The binder covers a surface of a clostridial (2Fe-2S) ferredoxin domain-containing protein where a helix lies beside a β-strand and neighbouring loops. The binder is a nanobody (VHH) of 125 residues. All structures and outcomes described here come from computation, and none has been measured experimentally.

Target sequence: MFVEVCIGSACHIKGAPQIVQAFEEAIKDNRLEDEIVLTGCFCSGRCSKVGVTVKVGDKVYTGITPEGFDRFWKENILKALKAEDSGIKQAPSA

Starting binder sequence: QVQLVESGGGSVQAGGSLRLSCAASGSTSSIKGMGWFRQAPGKEREGVAALTSTGIFLYYADSVKGRFTVSLDNAKNTVYLQMNSLKPEDTALYYCAAALSFYFGYLDEAEYDYWGQGTQVTVSA

Folding the sequences together gives this model.
């Protein structure tokens, strides 16, 4: 799973360093270093007034804040990875 | 209080590969990030790749994406730069650098506190 945090100047001011740190802690705490590739990108023109832009594969999420990180992580990262790992929720008919 | 020693430089033909190593010693627990920089003759030194001390966040200059890989071996306090598909434009003196605080100027040399002496990489056409 590729996770890209916008590190452009606008996103830096909106909390990108804090979002990167939160991702690092979450990846380490869940032992997902081999499952997630964490890097930076420049997402011009896709900025909200509040929060950081994060790409998860091909999906783009805007407005990610340190306060909202835990919910974002559980709903969009952790749940998706756990469903894939279980295999049962990934029926071959899709 | 941090010493950095690069190794692995040399001469190679275009399309070849080299692996650089940077061994850190001294007060290494204080390091928050590490990076690789390069300087070609007559040019300014530029950032190539960086990583946080966790080894989890990785960042690359556009010119090396898909060709270079940075990695960390915490047990040896050593950072590696795997350089594949080398081009003559990659010819430069390569420096390892370490930062005691890391505020996402990943390829900004002003963010780095300690520097190695450099190792030469020469890529022939």
């Amino acid at each position: 799973m590729f996770v890209e945090v916008c590190i452009g100047s606008a996103c830096h001011i909106k909390g990108a360093p804090q979002i990167v740190q939160a991702f690092e802690e979450a990846i380490k705490d869940n032992r997902l270093e081999d499952e997630i590739v964490l890097t930076g990108c420049f997402c011009s023109g896709r900025c909200s007034k509040v929060g950081v832009t994060v790409k998860v594969g091909d999906k783009v999420y805007t407005g990610i804040t340190p306060e909202g990180f835990d919910r974002f992580w559980k709903e969009n990262i952790l749940k998706a990875l756990k469903a894939e790992d279980s295999g049962i929720k990934q029926a071959p008919s899709a | 209080q941090v010493q950095l020693v690069e190794s692995g430089g040399g001469s190679v033909q275009a399309g070849g590969s080299l692996r650089l190593s940077c061994a850190a010693s001294g007060s290494t627990s204080s390091i928050k990030g590490m990076g690789w920089f390069r300087q070609a003759p007559g040019k300014e030194r530029e950032g190539v790749a960086a990583l946080t001390s966790t080894g989890i966040f990785l960042y690359y200059a556009d010119s090396v994406k898909g060709r270079f890989t940075v990695s960390l071996d915490n047990a040896k306090n050593t950072v590696y730069l795997q350089m594949n598909s080398l081009k003559p434009e990659d010819t430069a003196l390569y420096y390892c650098a370490a930062a005691l605080s890391f505020y996402f100027g990943y390829l900004d040399e002003a963010e780095y506190d300690y520097w190695g002496q450099g190792t030469q990489v020469t890529v022939s056409a």

Residues are numbered sequentially along each chain, without an antibody numbering scheme. In the starting model, binder CDR2 residues T52 and T54 hydrogen-bond to target E24, while I56, F57, L58 and Y59 run along the target strand from L38 to G40. In CDR3, binder F104 lies against target H12, P17 and V20, and Y106 against target I7. Each trial makes one or more replacements in the template, meaning the best design so far, and is compared with it.

Trial 1 combines Y103E and F104Y in CDR3, and the pair is predicted to stabilize binding. Binder Y103 only grazes target H12, whereas E103 lies loosely near target K14, G15 and P17. At position 104, the phenylalanine contacts with target H12, P17 and V20 give way to a tyrosine contact with K14. A carboxylate near this lysine may be favorable, and later models do show a salt bridge between them, but neither replacement is tested alone. Both enter the template.

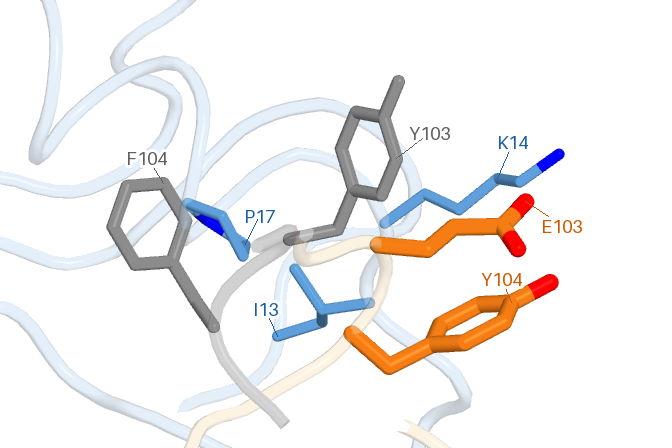
Y103E and F104Y near target I13, K14 and P17, with the old binder laid onto the new pose, old side chains in gray, new ones in orange and target residues in blue. Only one of the repeated predictions is pictured each time, with dashes for its possible hydrogen bonds; the description keeps to bonds found in a majority of the models.

Trial 2 introduces F57Y and Y59W into CDR2, and binding is expected to weaken. Binder Y57 keeps the phenylalanine's contacts with target V20, L38, T39 and G40, but leaves I7 and reaches E24, against which binder T52 no longer packs. W59 retains target I7, G40 and C41 and adds F42. The added hydroxyl may disturb the arrangement around E24, or the indole may be too bulky. The template is unchanged.

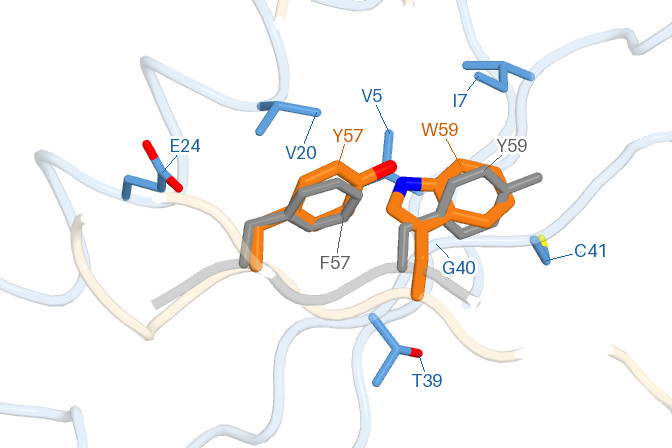
F57Y and Y59W among target I7, V20, E24, T39, G40 and C41.

Trial 3 makes the CDR2 replacement L58F, giving a variant predicted to bind better than the template. Binder L58 holds target T39 through a backbone hydrogen bond. F58 keeps this bond, lays its ring against target V37 and T39, and adds a main-chain hydrogen bond with G40. The broader side chain probably covers the face of the strand more fully and helps the two backbones pair. L58F is carried forward.

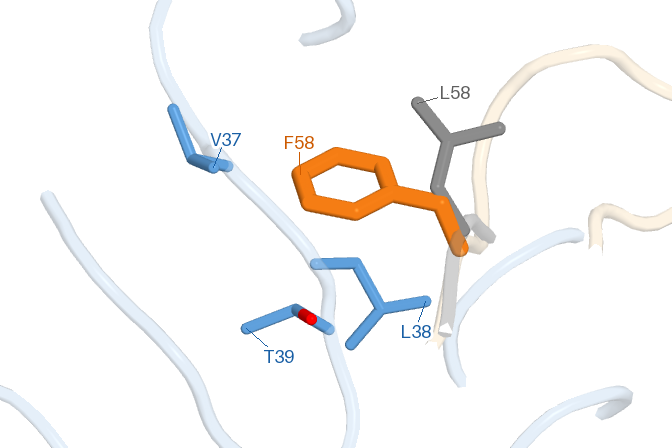
L58F beside target V37, L38 and T39.

Trial 4 tests Y104R in CDR3, and predicted affinity decreases. Binder Y104 rests against target H12 in the current template, but R104 only brushes target I7 and P17, and binder Y106 loses its contact with P17. A flexible, positively charged side chain seems a poor substitute for a ring next to target H12 and K14. Tyrosine is retained.

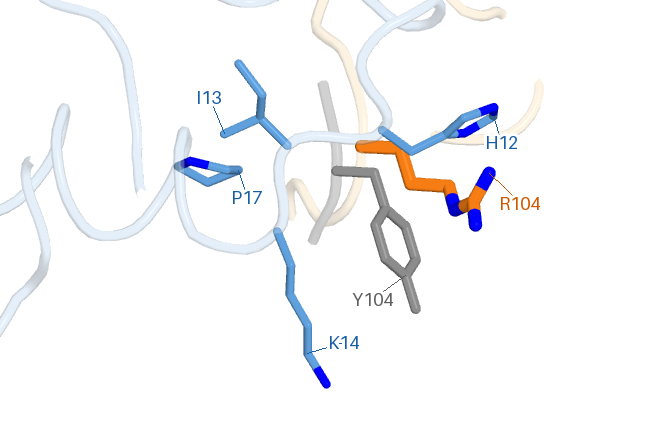
Y104R near target H12, I13, K14 and P17.

In trial 5, with F102W in CDR3, modelled binding drops sharply. Binder F102 sits against target P17, the kind of ring-on-ring contact that proline often makes, while W102 hardly reaches it. Elsewhere, binder Y106 loses target P17, I56 loses E33, and Y59 exchanges C41 for F42. Changes in both binder loops suggest that the larger ring shifts the seating of the whole nanobody. The replacement is discarded.

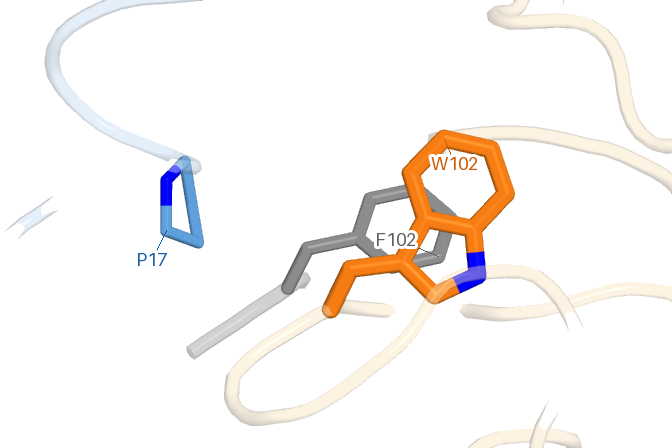
F102W next to target P17.

Trial 6 pairs I56G with Y104H and is computed to be strongly destabilizing for binding. The variant cannot be placed reliably on the target, so its contacts are unknown. In the template, binder I56 lies among target E24, I27, E33 and L38, and Y104 meets target H12. Glycine removes the nonpolar side chain and loosens the backbone, while histidine offers a smaller, more polar ring. Either could contribute, and neither is kept.

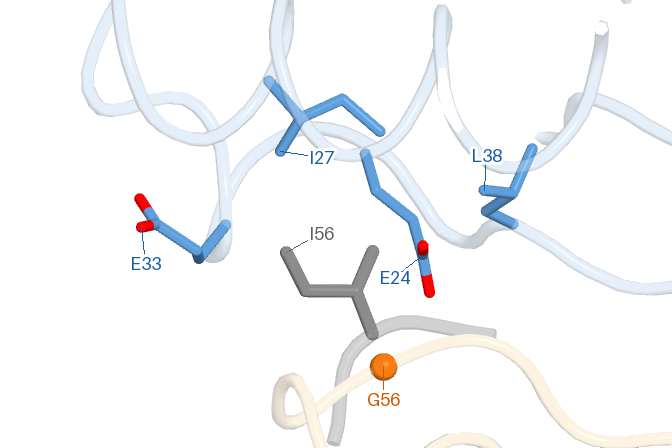
I56G with target E24, I27, E33 and L38, the variant laid onto the earlier design's pose.

Trial 7 introduces I56T and F102Y, and binding is expected to weaken greatly. No dependable model of the complex emerges. Threonine keeps the branching of binder I56 but offers less nonpolar surface to target I27 and L38, and tyrosine adds a hydroxyl to the ring that meets target P17. A need for hydrophobic bulk at position 56 would fit both this trial and the previous one, although each includes a second replacement. The template stands.

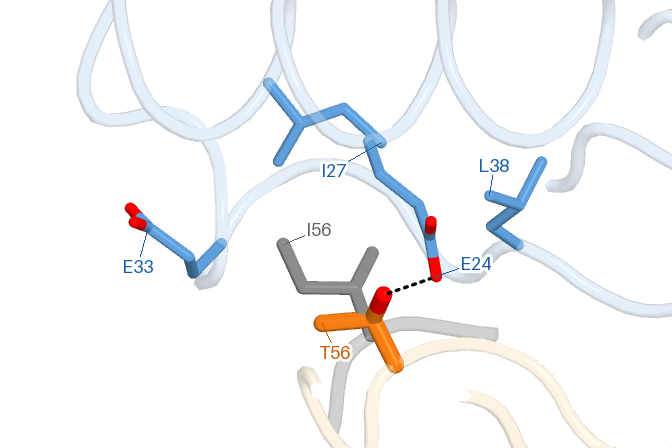
I56T with target E24, I27, E33 and L38.

Trial 8 yields the F57Y and Y106H variant, predicted to be a far worse binder than the template. Its position on the target is uncertain. In the template, binder F57 contacts target V20, L38, T39 and G40, and Y106 spans target I7, P17 and V20. Both replacements bring more polar rings to a largely nonpolar surface, which may explain the loss, though their effects cannot be separated. Both are set aside.

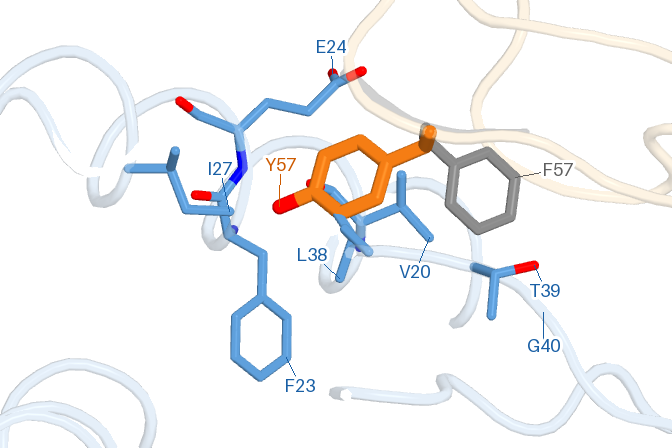
F57Y near target V20, E24, L38, T39 and G40, the variant laid onto the earlier design's pose.

Trial 9 combines F102I and Y106F, and computed affinity decreases steeply. Binder I102 still meets target P17, and F106 touches target I7, P17 and V20 just as the tyrosine does. The contacts therefore do not explain the result. The ring at 102 or the hydroxyl at 106 may matter to the shape of CDR3, and the template keeps both.

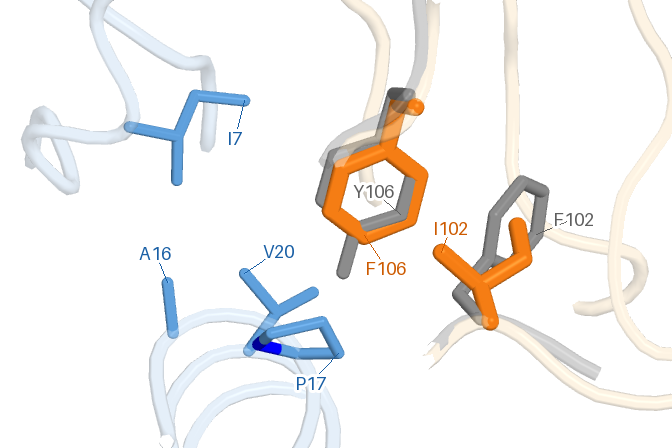
F102I and Y106F beside target I7, A16, P17 and V20.

In trial 10, with F57N alone, predicted binding falls a long way. The model no longer settles on a trustworthy arrangement of the two proteins. Binder F57 bridges target V20 on the helix and L38 to G40 on the strand, and a short, polar asparagine probably cannot fill that space. This single replacement points directly to the importance of position 57, where phenylalanine stays.

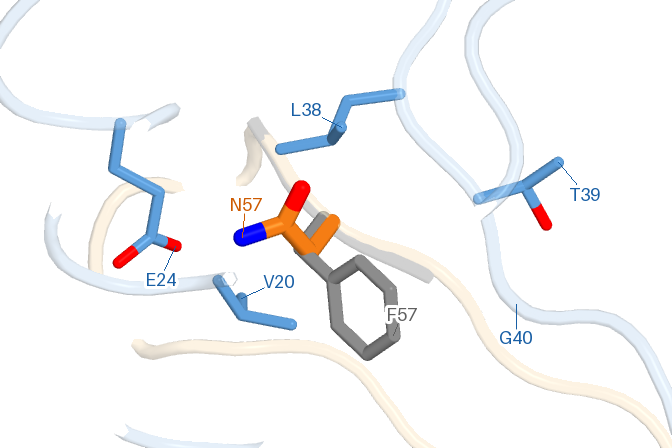
F57N with target V20, E24, L38, T39 and G40, the variant laid onto the earlier design's pose.

Trial 11 joins F57L with G105K, and the computed verdict is marked destabilization of binding. Again no bound arrangement can be assigned with confidence. Leucine preserves the nonpolar character of binder F57 but lacks its flat ring. Lysine puts a long, charged side chain where binder G105 passes close to target I7 and P17. Since either could be responsible, the trial does not establish whether leucine alone is tolerated. Neither is adopted.

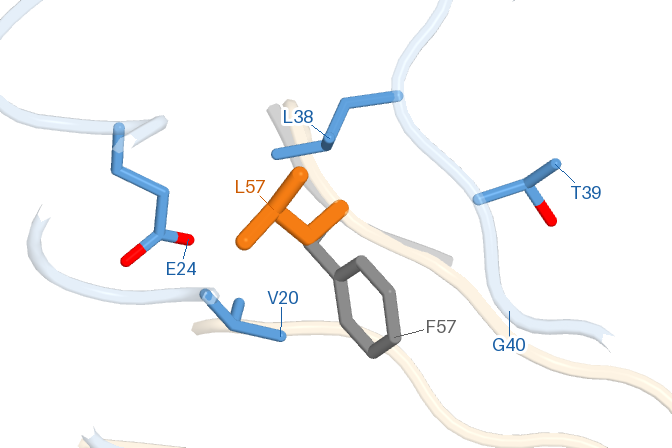
F57L with target V20, E24, L38, T39 and G40, the variant laid onto the earlier design's pose.

Trial 12 introduces F102L and Y104L, and binding is expected to weaken. Binder L102 gives up target P17 and finds no consistent partner. L104 leaves target H12 for I7, A16 and P17, while binder Y106 loses P17 and V20. The leucine at 104 appears to take over part of the surface that Y106 covers, so its new contacts come at a cost. The template is unchanged.

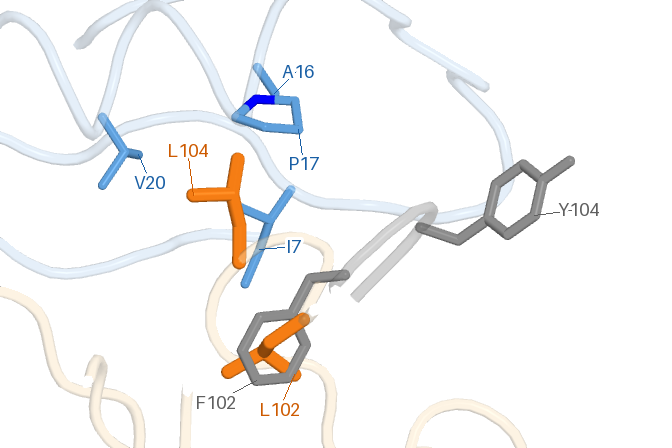
F102L and Y104L near target I7, A16, P17 and V20, with the old binder laid onto the new pose.

Trial 13 makes the CDR2 replacement Y59I, and the variant is predicted to be a better binder than the template. Like the tyrosine, binder I59 contacts target I7 and G40, but it trades C41 for F42. Binder L107 also comes to rest against target F42. The tryptophan of trial 2 reaches F42 as well, so touching that residue is no guarantee of a gain. More plausibly, the compact isoleucine fits this nonpolar patch while leaving room for L107. Y59I enters the template.

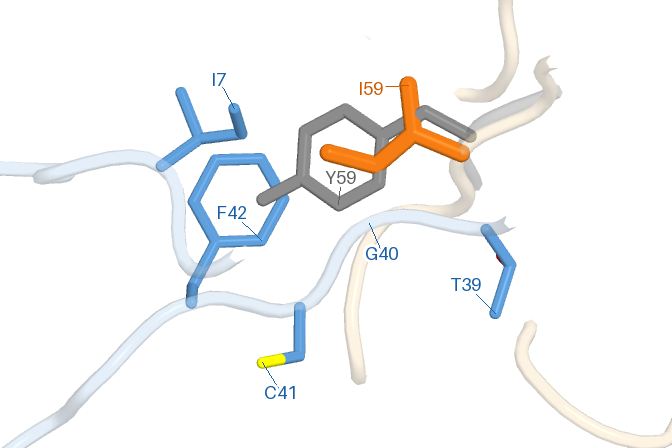
Y59I among target I7, T39, G40, C41 and F42.

Trial 14 tests G105Y in CDR3, and modelled affinity decreases by a large margin. Binder G105 only skims target I7 and P17. Y105 makes a new contact with target S9, but binder F102 loses P17. Glycine may be needed for the loop's conformation or its close approach to the target, which would also fit the lysine-containing variant of trial 11. Glycine is retained.

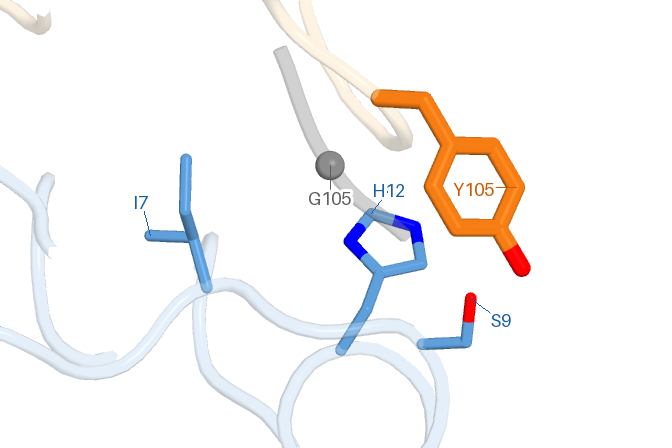
G105Y near target I7, S9 and H12.

In trial 15, with F102V, predicted binding drops. Binder V102 makes only a glancing contact with target P17, and binder I56 loses target E33. Valine is probably too short to cover the proline. Together with the tryptophan result, this suggests that the site suits the particular size and shape of phenylalanine, which stays in place.

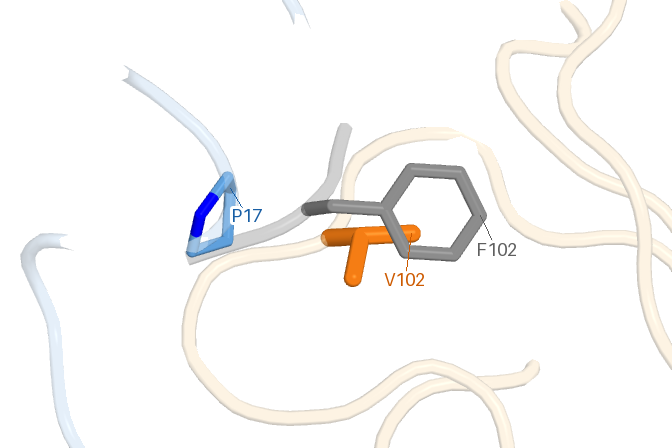
F102V next to target P17.

Trial 16 pairs T52K in CDR2 with E103L in CDR3, a change predicted to destabilize binding severely. Binder K52 forms a salt bridge with target E24 in place of the threonine's hydrogen bond, and binder F57 gains a contact with E24. L103, however, forfeits the salt bridge to target K14 and only brushes H12 and P17. Binder F102 loses target P17, and Y106 loses P17 and V20. The new ion pair seemingly cannot offset a loosened CDR3, although the loss cannot be assigned to either replacement. Neither is kept.

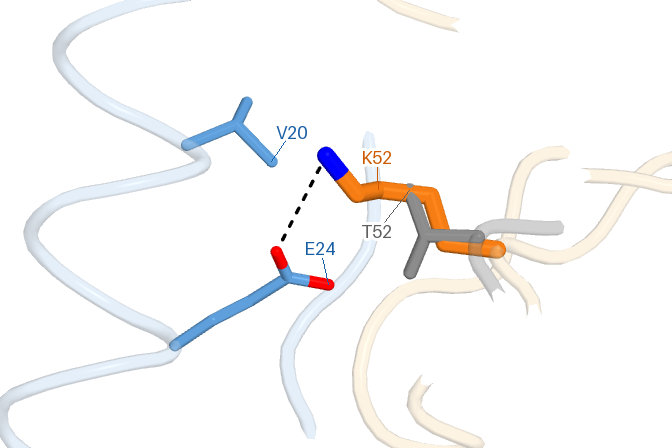
T52K beside target V20 and E24.

The best design overall is that of trial 13, which carries L58F, Y59I, Y103E and F104Y. It is predicted to bind far better than the starting design, with moderate confidence in the modelled interface.

Final binder sequence: QVQLVESGGGSVQAGGSLRLSCAASGSTSSIKGMGWFRQAPGKEREGVAALTSTGIFFIYADSVKGRFTVSLDNAKNTVYLQMNSLKPEDTALYYCAAALSFEYGYLDEAEYDYWGQGTQVTVSA

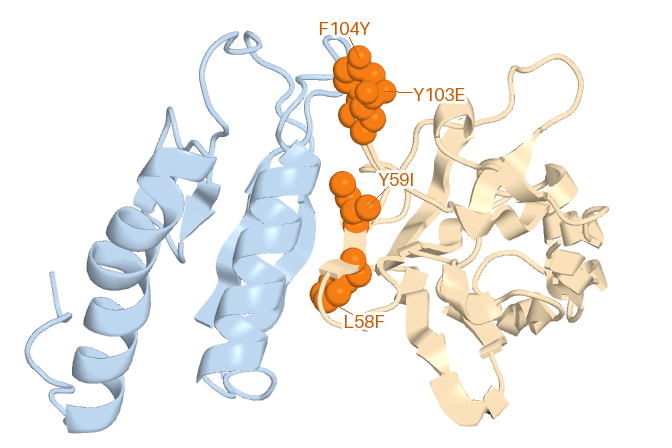
The whole final complex, with the target in pale blue, the binder in pale orange and the side chains that differ from the start as orange spheres.

Against this target, the predictions favor a CDR2 that pairs with the L38 to G40 strand through its backbone and covers the surroundings with nonpolar side chains. Binder F57 lies between target V20 and the strand, F58 covers target V37 and T39, and a compact I59 meets target I7 and F42, the latter shared with binder L107. Binder I56 sits against target I27 and L38, although its role is tested only in combination. Around this core, binder T52 and T54 hydrogen-bond to target E24, binder E103 pairs with target K14, and framework K65 pairs with target E4.

In CDR3, the predictions favor phenylalanine at 102 against target P17, tyrosine at 104 beside target H12 and K14, glycine at 105, and tyrosine at 106 across target I7, P17 and V20. Single replacements argue against a small polar residue at 57, a larger or smaller side chain at 102, arginine at 104 and bulk at 105. More generally, the models disfavor new contacts that come at the expense of the hold of binder F102 and Y106 on target P17.